The target is the antitoxin subunit of a Pseudomonas toxin-antitoxin system.

Target sequence: MKVTKRGSSRVPSMVAVLLSGKNSDDRMAIYRAVRSGLALQSVLNMIENSEVYKQRGVLSKIVGASDRTLARRLKMPNEALTAEQSTRALNYAEVLEKATDVLGSRELAEQWMVKPARGLDGEVPIDLISNSVGYELVTDFLTRIEYGVY

Starting minibinder: SKKEKKEFLKAGNKLIDKYFKKSKDKEKIEEAREELKELVAEPEIDDVEFFRRELMGLIKEFQQ

The predicted pose of the binder on its target:
């Protein structure tokens, strides 16, 4: 498969991976996709693109289901998730994308995601993303370090 | 470790490129890259938050 020419994104954003390559710059389109429900396959594609998200059980956190329920859902990967499940998937994608941009590489972002963070009172960033307050704490922190405000 | 230092150096140069994209002062950019090398050589540079904090301080100094 031929990749795009110079002058376009070389590494697909994690949000673009989640949205099956659609433009991640249109916030209204993202809202509508999440409201309508993302296919489980889209979340699987995102998870496959992050070794840390794969290893830390992010799929089960997004779906919010027992092992038996998750096994049944995996048989129907093209069926839509709820808006709430889709929002959690978007939150995970957005945090990893922002951390990659702020810290300079995916490798450093993933390292940071799984270690206690001094700027988050010793909390592990990946563990915070599953609820809305934790997601806001993580994104606010990344914004502060991006602009040099601690 | 040597692998972690290589990754920090690569990420740091990307961040320098990002924050100096509009700068035409090649001398300042090269000074920032040299300071990055010294930062990465420090024995405690296995902490991503420490690395990011120190690098931003360096970038701010060279943007003056």
């Amino acid at each position: 498969m031929k990749v795009t020419k110079r002058g376009s994104s070389r590494v697909p954003s994690m949000v673009a991976v989640l949205l099956s390559g659609k433009n991640s710059d249109d916030r209204m389109a993202i809202y509508r996709a999440v409201r309508s429900g993302l296919a489980l396959q889209s979340v699987l594609n995102m998870i496959e693109n992050s070794e840390v998200y794969k290893q830390r059980g992010v799929l089960s956190k997004i779906v919010g289901a027992s092992d038996r329920t998750l096994a049944r859902r995996l048989k129907m990967p093209n069926e839509a998730l709820t808006a709430e499940q889709s929002t959690r998937a978007l939150n995970y994608a957005e945090v990893l994308e922002k951390a990659t941009d702020v810290l300079g590489s995916r490798e450093l972002a993933e390292q940071w995601m799984v270690k206690p963070a001094r700027g988050l009172d010793g909390e592990v960033p990946i563990d915070l993303i599953s609820n809305s307050v934790g997601y806001e704490l993580v994104t606010d922190f990344l914004t502060r370090i991006e602009y040099g405000v601690y | 470790s040597k692998k972690e230092k290589k990754e920090f150096l690569k990420a740091g140069n990307k961040l320098i490129d990002k924050y100096f994209k509009k700068s035409k002062d090649k001398e300042k950019i090269e000074e920032a890259r040299e300071e990055l090398k010294e930062l990465v050589a420090e024995p405690e540079i296995d902490d991503v938050e420490f690395f990011r904090r120190e690098l931003m301080g360096l970038i701010k100094e060279f943007q003056q």

All structures here are computer models, so every effect on binding is a prediction and none is a measurement.

## Step 1: Phe51

F51D scores below the starting design. The binder's Phe51, in helix 3, rests against the target's Leu108, and with aspartate there the model cannot place the binder with confidence. A short, charged side chain is probably a poor substitute for an aromatic ring beside leucine. The start remains the incumbent, the best design so far.

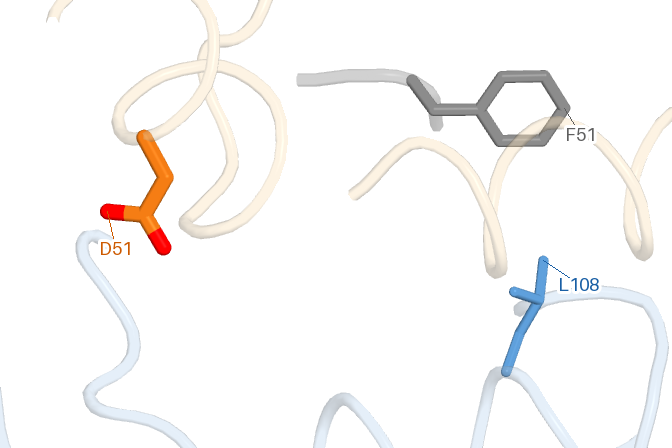
F51D laid onto the earlier design's pose near target Leu108, with the old side chain gray, the new one orange and the target's residues blue. Dashes in these pictures mark polar contacts in a single prediction; the text follows the consensus of the predictions, so the two can differ.

## Step 2: Lys14

K14Q ranks about level with the incumbent. Lys14, in the binder's helix 1, only grazes the target's Gly104, and glutamine similarly brushes Gly104 and Ser105. Binder Lys10 picks up a salt bridge to target Glu107, with no net benefit. This peripheral position seems not to need its charge, and the replacement is not kept.

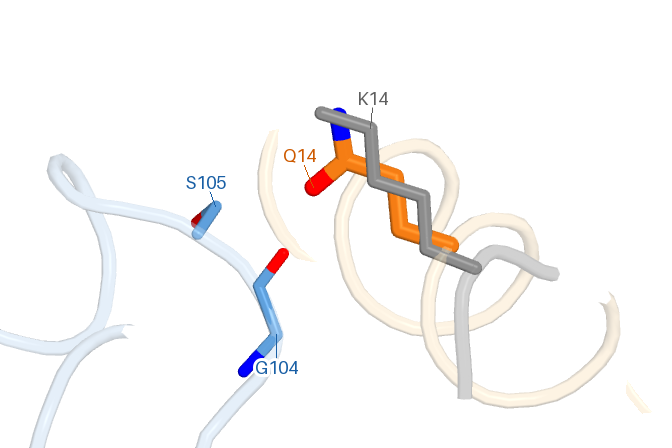
K14Q beside target Gly104 and Ser105.

## Step 3: Lys60

With K60Y, the design ranks worse. The binder's Lys60, late in helix 3, makes only glancing contact with the target's Tyr147 and Gly148, yet the tyrosine variant has no reliable docked position. A rigid ring may fit less easily than a flexible chain, though such faint contacts do little to explain the loss. Lysine stays.

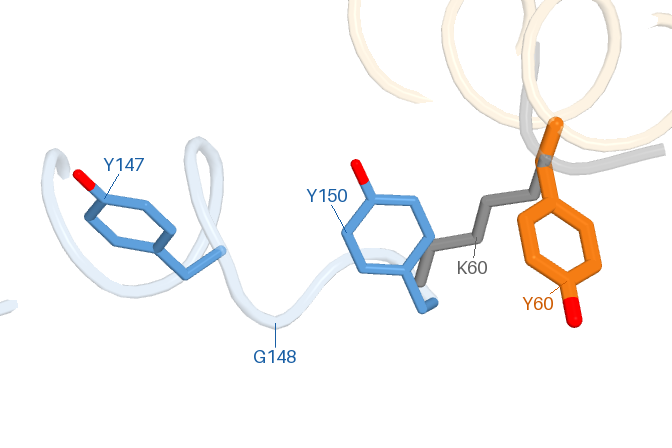
K60Y with target Tyr147, Gly148 and Tyr150.

## Step 4: Val48 and Glu49

V48I/E49N is inferior by the score. Both residues sit early in the binder's helix 3. Val48 nestles against the target's Leu103, Leu108 and Trp112. Glu49 hydrogen-bonds to Trp112 and the backbone of Arg118 and Gly119, and lies against Ala117 and Phe141 as well.

The variant's placement is uncertain. Isoleucine could crowd the valine's site, or the shorter, neutral asparagine could fall short of the target loop. The two effects cannot be separated, and neither replacement is kept.

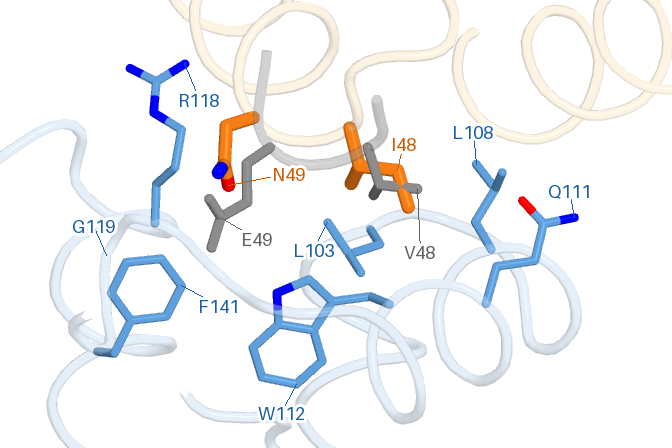
V48I/E49N among target Leu103, Leu108, Trp112, Arg118, Gly119 and Phe141.

## Step 5: Arg52

R52A scores far above the incumbent and takes its place. The binder's Arg52, in helix 3, looks well connected: it hydrogen-bonds to the backbone of target Val102, Ile145 and Glu146 and presses against Val102, Leu103 and Ile145. Alanine retains only the Ile145 contact.

The gains appear elsewhere. Binder Met56 now meets Ile145, Lys60 settles against Tyr147, and Glu7 hydrogen-bonds to Gln111. A plausible reading is that the long, charged arginine is costly to fit among hydrophobic side chains, and that removing it lets the helix seat better. A residue with many contacts can still hold a design back.

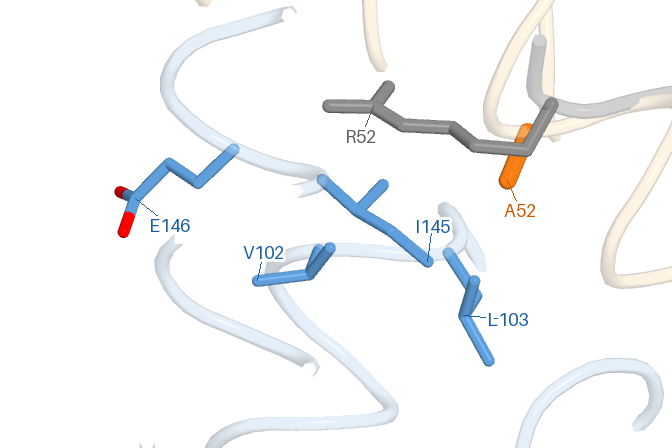
R52A with target Val102, Leu103, Ile145 and Glu146.

## Step 6: Glu7

E7L leaves the ranking essentially unchanged. In the binder's helix 1, Glu7 gives up its hydrogen bond to target Gln111, and leucine leans on Glu107 instead. Binder Phe51 also loses its packing with Leu108. The gains and losses may simply cancel, so the incumbent is still the R52A design.

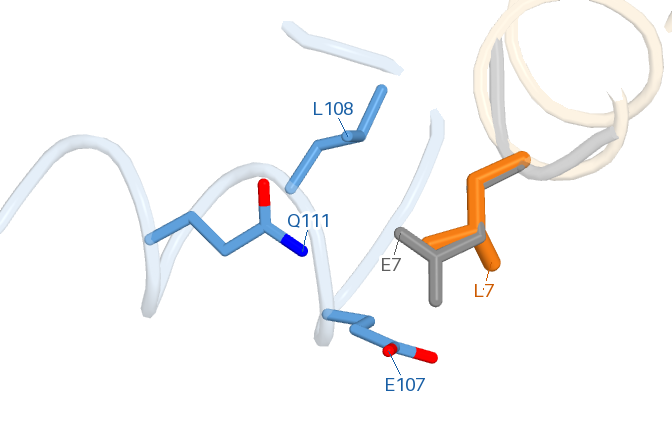
E7L near target Glu107, Leu108 and Gln111.

## Step 7: Ala11 and Lys14

A11G/K14H scores about the same as the incumbent and is not carried forward. The binder's Ala11, in helix 1, fits against target Gly104 and Leu108, whereas glycine only skims this surface. His14 adds a hydrogen bond to the Gly104 backbone, which lysine merely brushes. Meanwhile, the binder's Glu7 lets go of Gln111 and its Phe51 of Leu108. The new bond may offset the thinner packing, but the pair does not reveal either replacement's own effect.

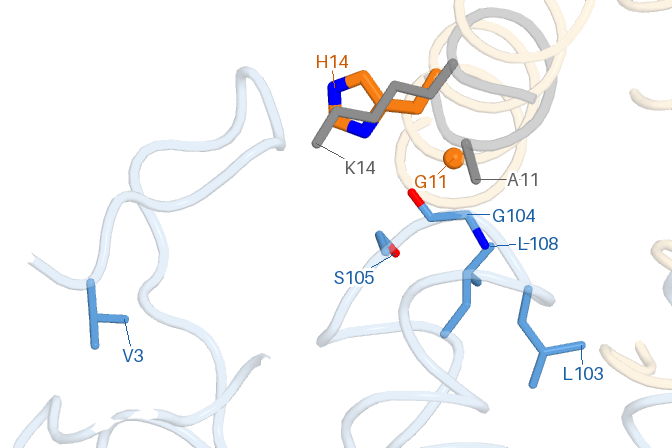
A11G/K14H with target Leu103, Gly104, Ser105 and Leu108.

## Step 8: Lys60

K60V ranks far worse. In the incumbent, the binder's Lys60 lies against target Tyr147. Valine contacts Val149 instead, and binder Phe51 comes away from Leu108. Lysine's long, flexible stem probably suits the tyrosine ring, while valine is short and less comfortable in a helix. With tyrosine also faring poorly here, simply adding hydrophobic character does not seem to help. Lys60 is retained.

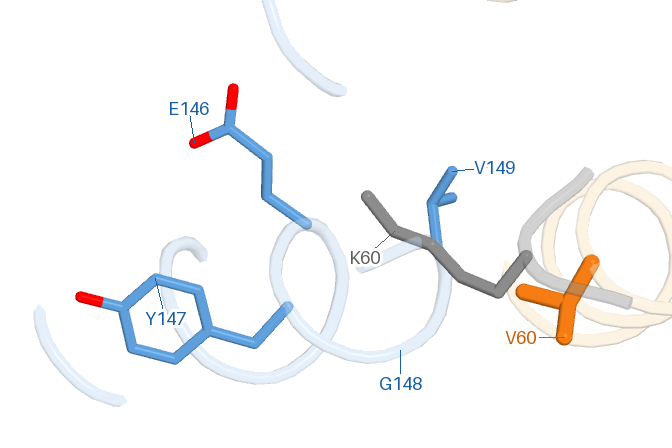
K60V beside target Glu146, Tyr147, Gly148 and Val149.

## Step 9: Ala11

A11L falls far below the incumbent in score and is discarded. The methyl group of binder Ala11 sits against target Gly104 and Leu108, and with leucine the model finds no convincing arrangement of the complex. Because Gly104 has no side chain, helix 1 can approach the target's backbone closely, likely leaving no room for leucine. That fits the tolerance of glycine in step 7.

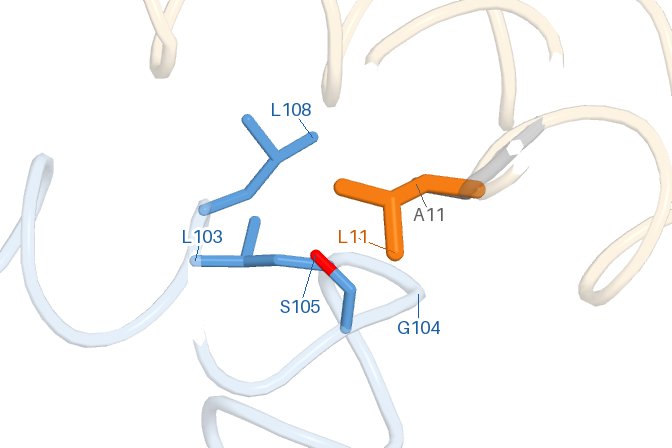
A11L laid onto the earlier design's pose, with target Leu103, Gly104, Ser105 and Leu108.

## Step 10: Glu49 and Lys60

E49Q/K60Q is far inferior by the score. The incumbent's Glu49 hydrogen-bonds to the backbone of target Arg118 and Gly119 and lies against Arg118 and Phe141, while its Lys60 rests on Tyr147. The double variant cannot be docked with any certainty.

Glutamine has nearly the shape of glutamate but lacks the negative charge that suits backbone NH groups and a nearby arginine. That could explain the drop, but position 60 is sensitive too. Both original residues stay.

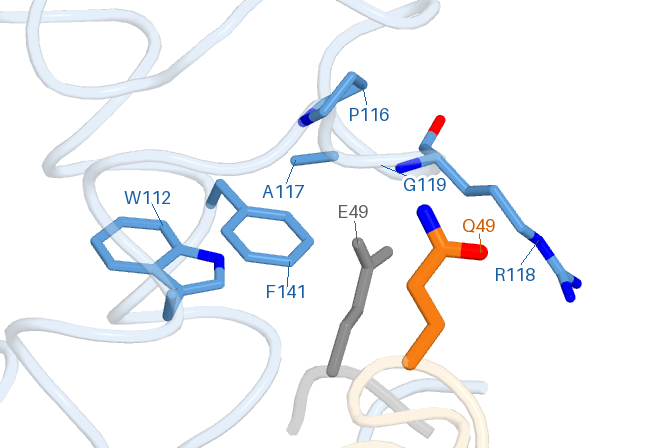
E49Q laid onto the earlier design's pose, near target Trp112, Ala117, Arg118, Gly119 and Phe141.

## Step 11: Glu49 and Arg53

The pair E49W/R53F ranks far worse and is dropped. It puts aromatic rings on neighboring turns of the binder's helix 3, where Glu49 holds the target's Arg118–Gly119 backbone and Arg53 lies against Tyr150. No dependable binding position emerges. Despite the target's nearby aromatic residues, tryptophan cannot accept hydrogen bonds as a carboxylate does, and either ring may be too bulky. The blame cannot be assigned to just one.

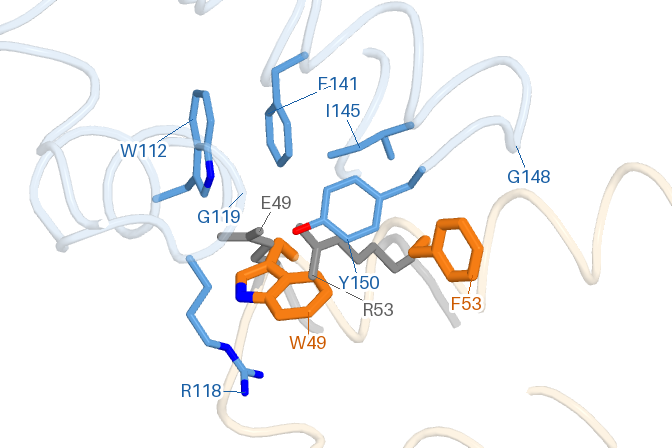
E49W/R53F with target Trp112, Arg118, Gly119, Phe141, Ile145 and Tyr150.

## Step 12: Phe8

F8D scores far below the incumbent, so phenylalanine stays. The binder's Phe8, in helix 1, covers part of target Leu108, which aspartate hardly reaches. Binder Glu7 also loses its bond to Gln111. As in step 1, trading a ring for a carboxylate beside Leu108 is costly. The likely reasons are lost hydrophobic packing and an added negative charge facing an acidic target helix.

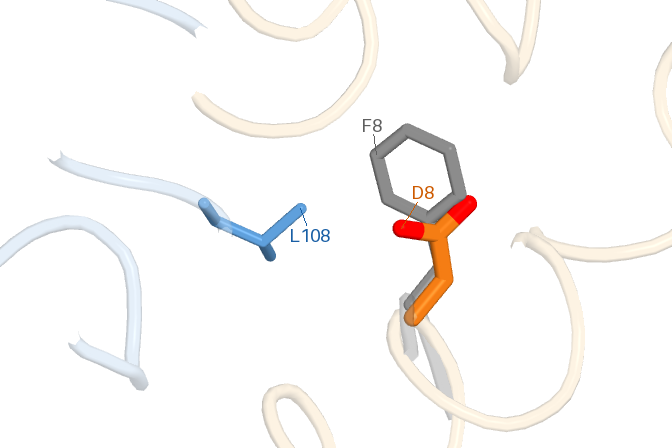
F8D next to target Leu108.

## Step 13: Phe51 and Ala52

By the score, F51L/A52S is far inferior. The binder's Leu51 has no consistent target contact, where phenylalanine reaches Leu108. Ser52 exchanges alanine's packing on Ile145 for a hydrogen bond to the Val102 backbone. Binder Glu49 gains a bond and packing with Trp112, and Arg53 a backbone bond to Tyr150, but Glu7 loses Gln111 and Ala11 loses Leu108.

The new hydrogen bonds apparently cannot make up for reduced hydrophobic packing, although the two replacements are not tested apart. The incumbent stands.

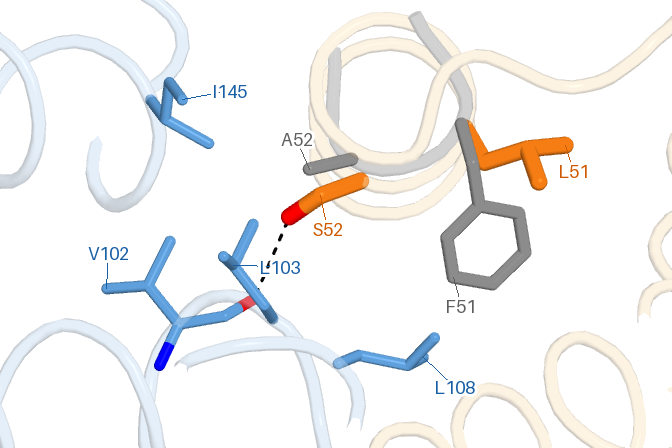
F51L/A52S with target Val102, Leu103, Leu108 and Ile145.

## Step 14: Glu4

E4Q ranks better and joins R52A in the new incumbent. Glu4, near the start of the binder's helix 1, has no lasting contact with the target. Glutamine hydrogen-bonds to target Gln111, taking over that partner from binder Glu7. An amide can both donate and accept hydrogen bonds, which may make it a better match for another glutamine. Shedding a negative charge near the target's acidic helix could also help.

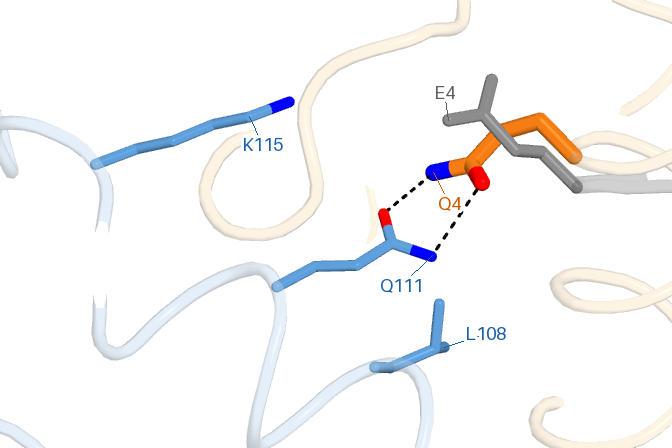
E4Q near target Leu108, Gln111 and Lys115.

## Step 15: Asp47 and Val48

With D47M/V48T, the design scores far below the incumbent. The binder's Asp47, in the loop before helix 3, has no steady partner on the target at this point, while Val48 is tucked against Leu103, Leu108, Gln111 and Trp112. The variant's position on the target is unresolved.

Threonine resembles valine in shape but brings a hydroxyl into a largely hydrophobic site. Losing aspartate, which often stabilizes the start of a helix, could matter as well. Neither replacement is kept.

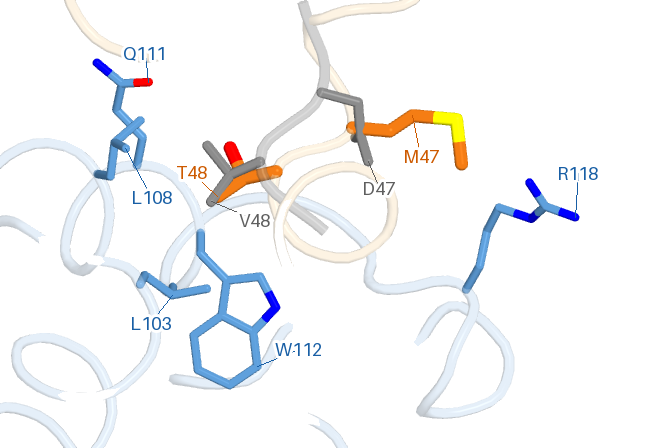
D47M/V48T with target Leu103, Leu108, Gln111, Trp112 and Arg118.

## Step 16: Glu7 and Phe50

E7L/F50S is superior by the score, and both replacements enter the incumbent. Binder Glu7, now hydrogen-bonded to target Ser105 and lying against Glu107 and Leu108, becomes a leucine that keeps the Glu107 contact. In helix 3, Phe50 has no regular target contact, whereas serine hydrogen-bonds to Arg118. Neighboring binder Glu49 gains packing with Ala117.

E7L alone makes no real difference in step 6, which hints that serine helps by engaging the target loop. That comparison predates E4Q, however, so the credit stays with the pair.

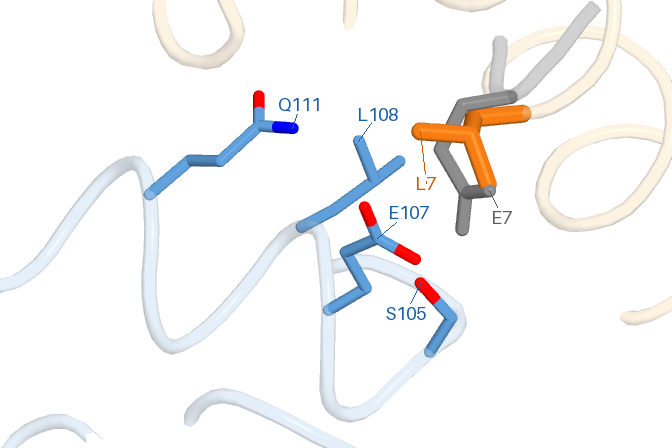
E7L with target Ser105, Glu107, Leu108 and Gln111.

## Step 17: Arg53

R53I ranks on a par with the incumbent and is not adopted. The binder's Arg53 lies against target Ile145 and Tyr150, with its positive charge close to that of Arg118. Isoleucine removes the like-charge pairing and keeps Tyr150, but loses Ile145. Relief from repulsion may roughly balance the lost packing.

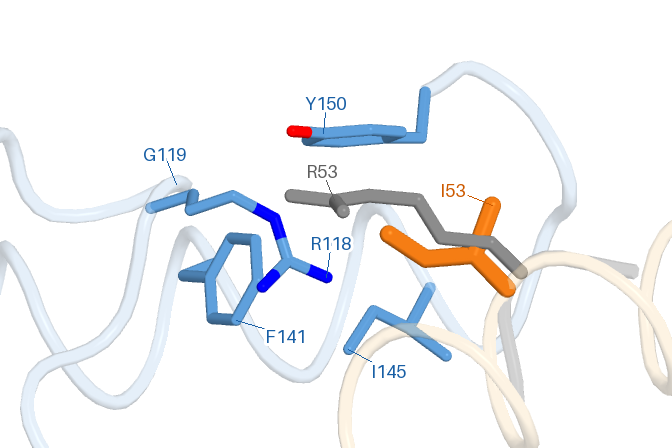
R53I with target Arg118, Gly119, Phe141, Ile145 and Tyr150.

## What this target wants

The best design overall carries E4Q/E7L/F50S/R52A. It ranks far better than the start, and its interface is predicted with confidence.

Final sequence: SKKQKKLFLKAGNKLIDKYFKKSKDKEKIEEAREELKELVAEPEIDDVESFARELMGLIKEFQQ

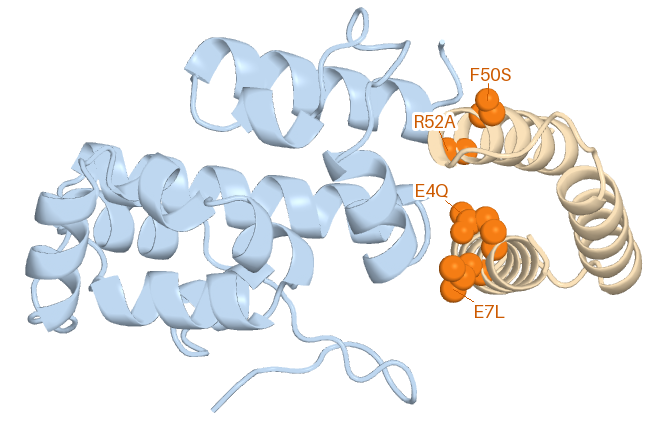
The whole final complex, with the target pale blue, the binder pale orange and the side chains that differ from the start shown as orange spheres.

The predictions favor a hydrophobic cluster around the target's Leu108, supplied by the binder's Phe8, Ala11, Val48 and Phe51, with Val48 also reaching Leu103 and Trp112. Binder position 11 should stay small where it and Leu15 meet target Gly104. Alanine is strongly preferred to arginine at binder position 52, a change that accompanies Met56 packing on target Ile145 and Lys60 on Tyr147.

Around that cluster, the models favor well-placed polar groups. Binder Gln4 pairs with target Gln111, while Asp47, Glu49 and Ser50 engage the Arg118 loop through a salt bridge and hydrogen bonds. Every variant lacking Glu49 ranks worse, though each carries a second replacement. Binder positions 7, 14 and 53 appear more forgiving.

The predictions argue against aspartate in place of either phenylalanine beside Leu108, bulk at binder positions 11 and 52, and valine or tyrosine in place of Lys60. They also argue against trading hydrophobic packing for extra hydrogen bonds at the center of this interface.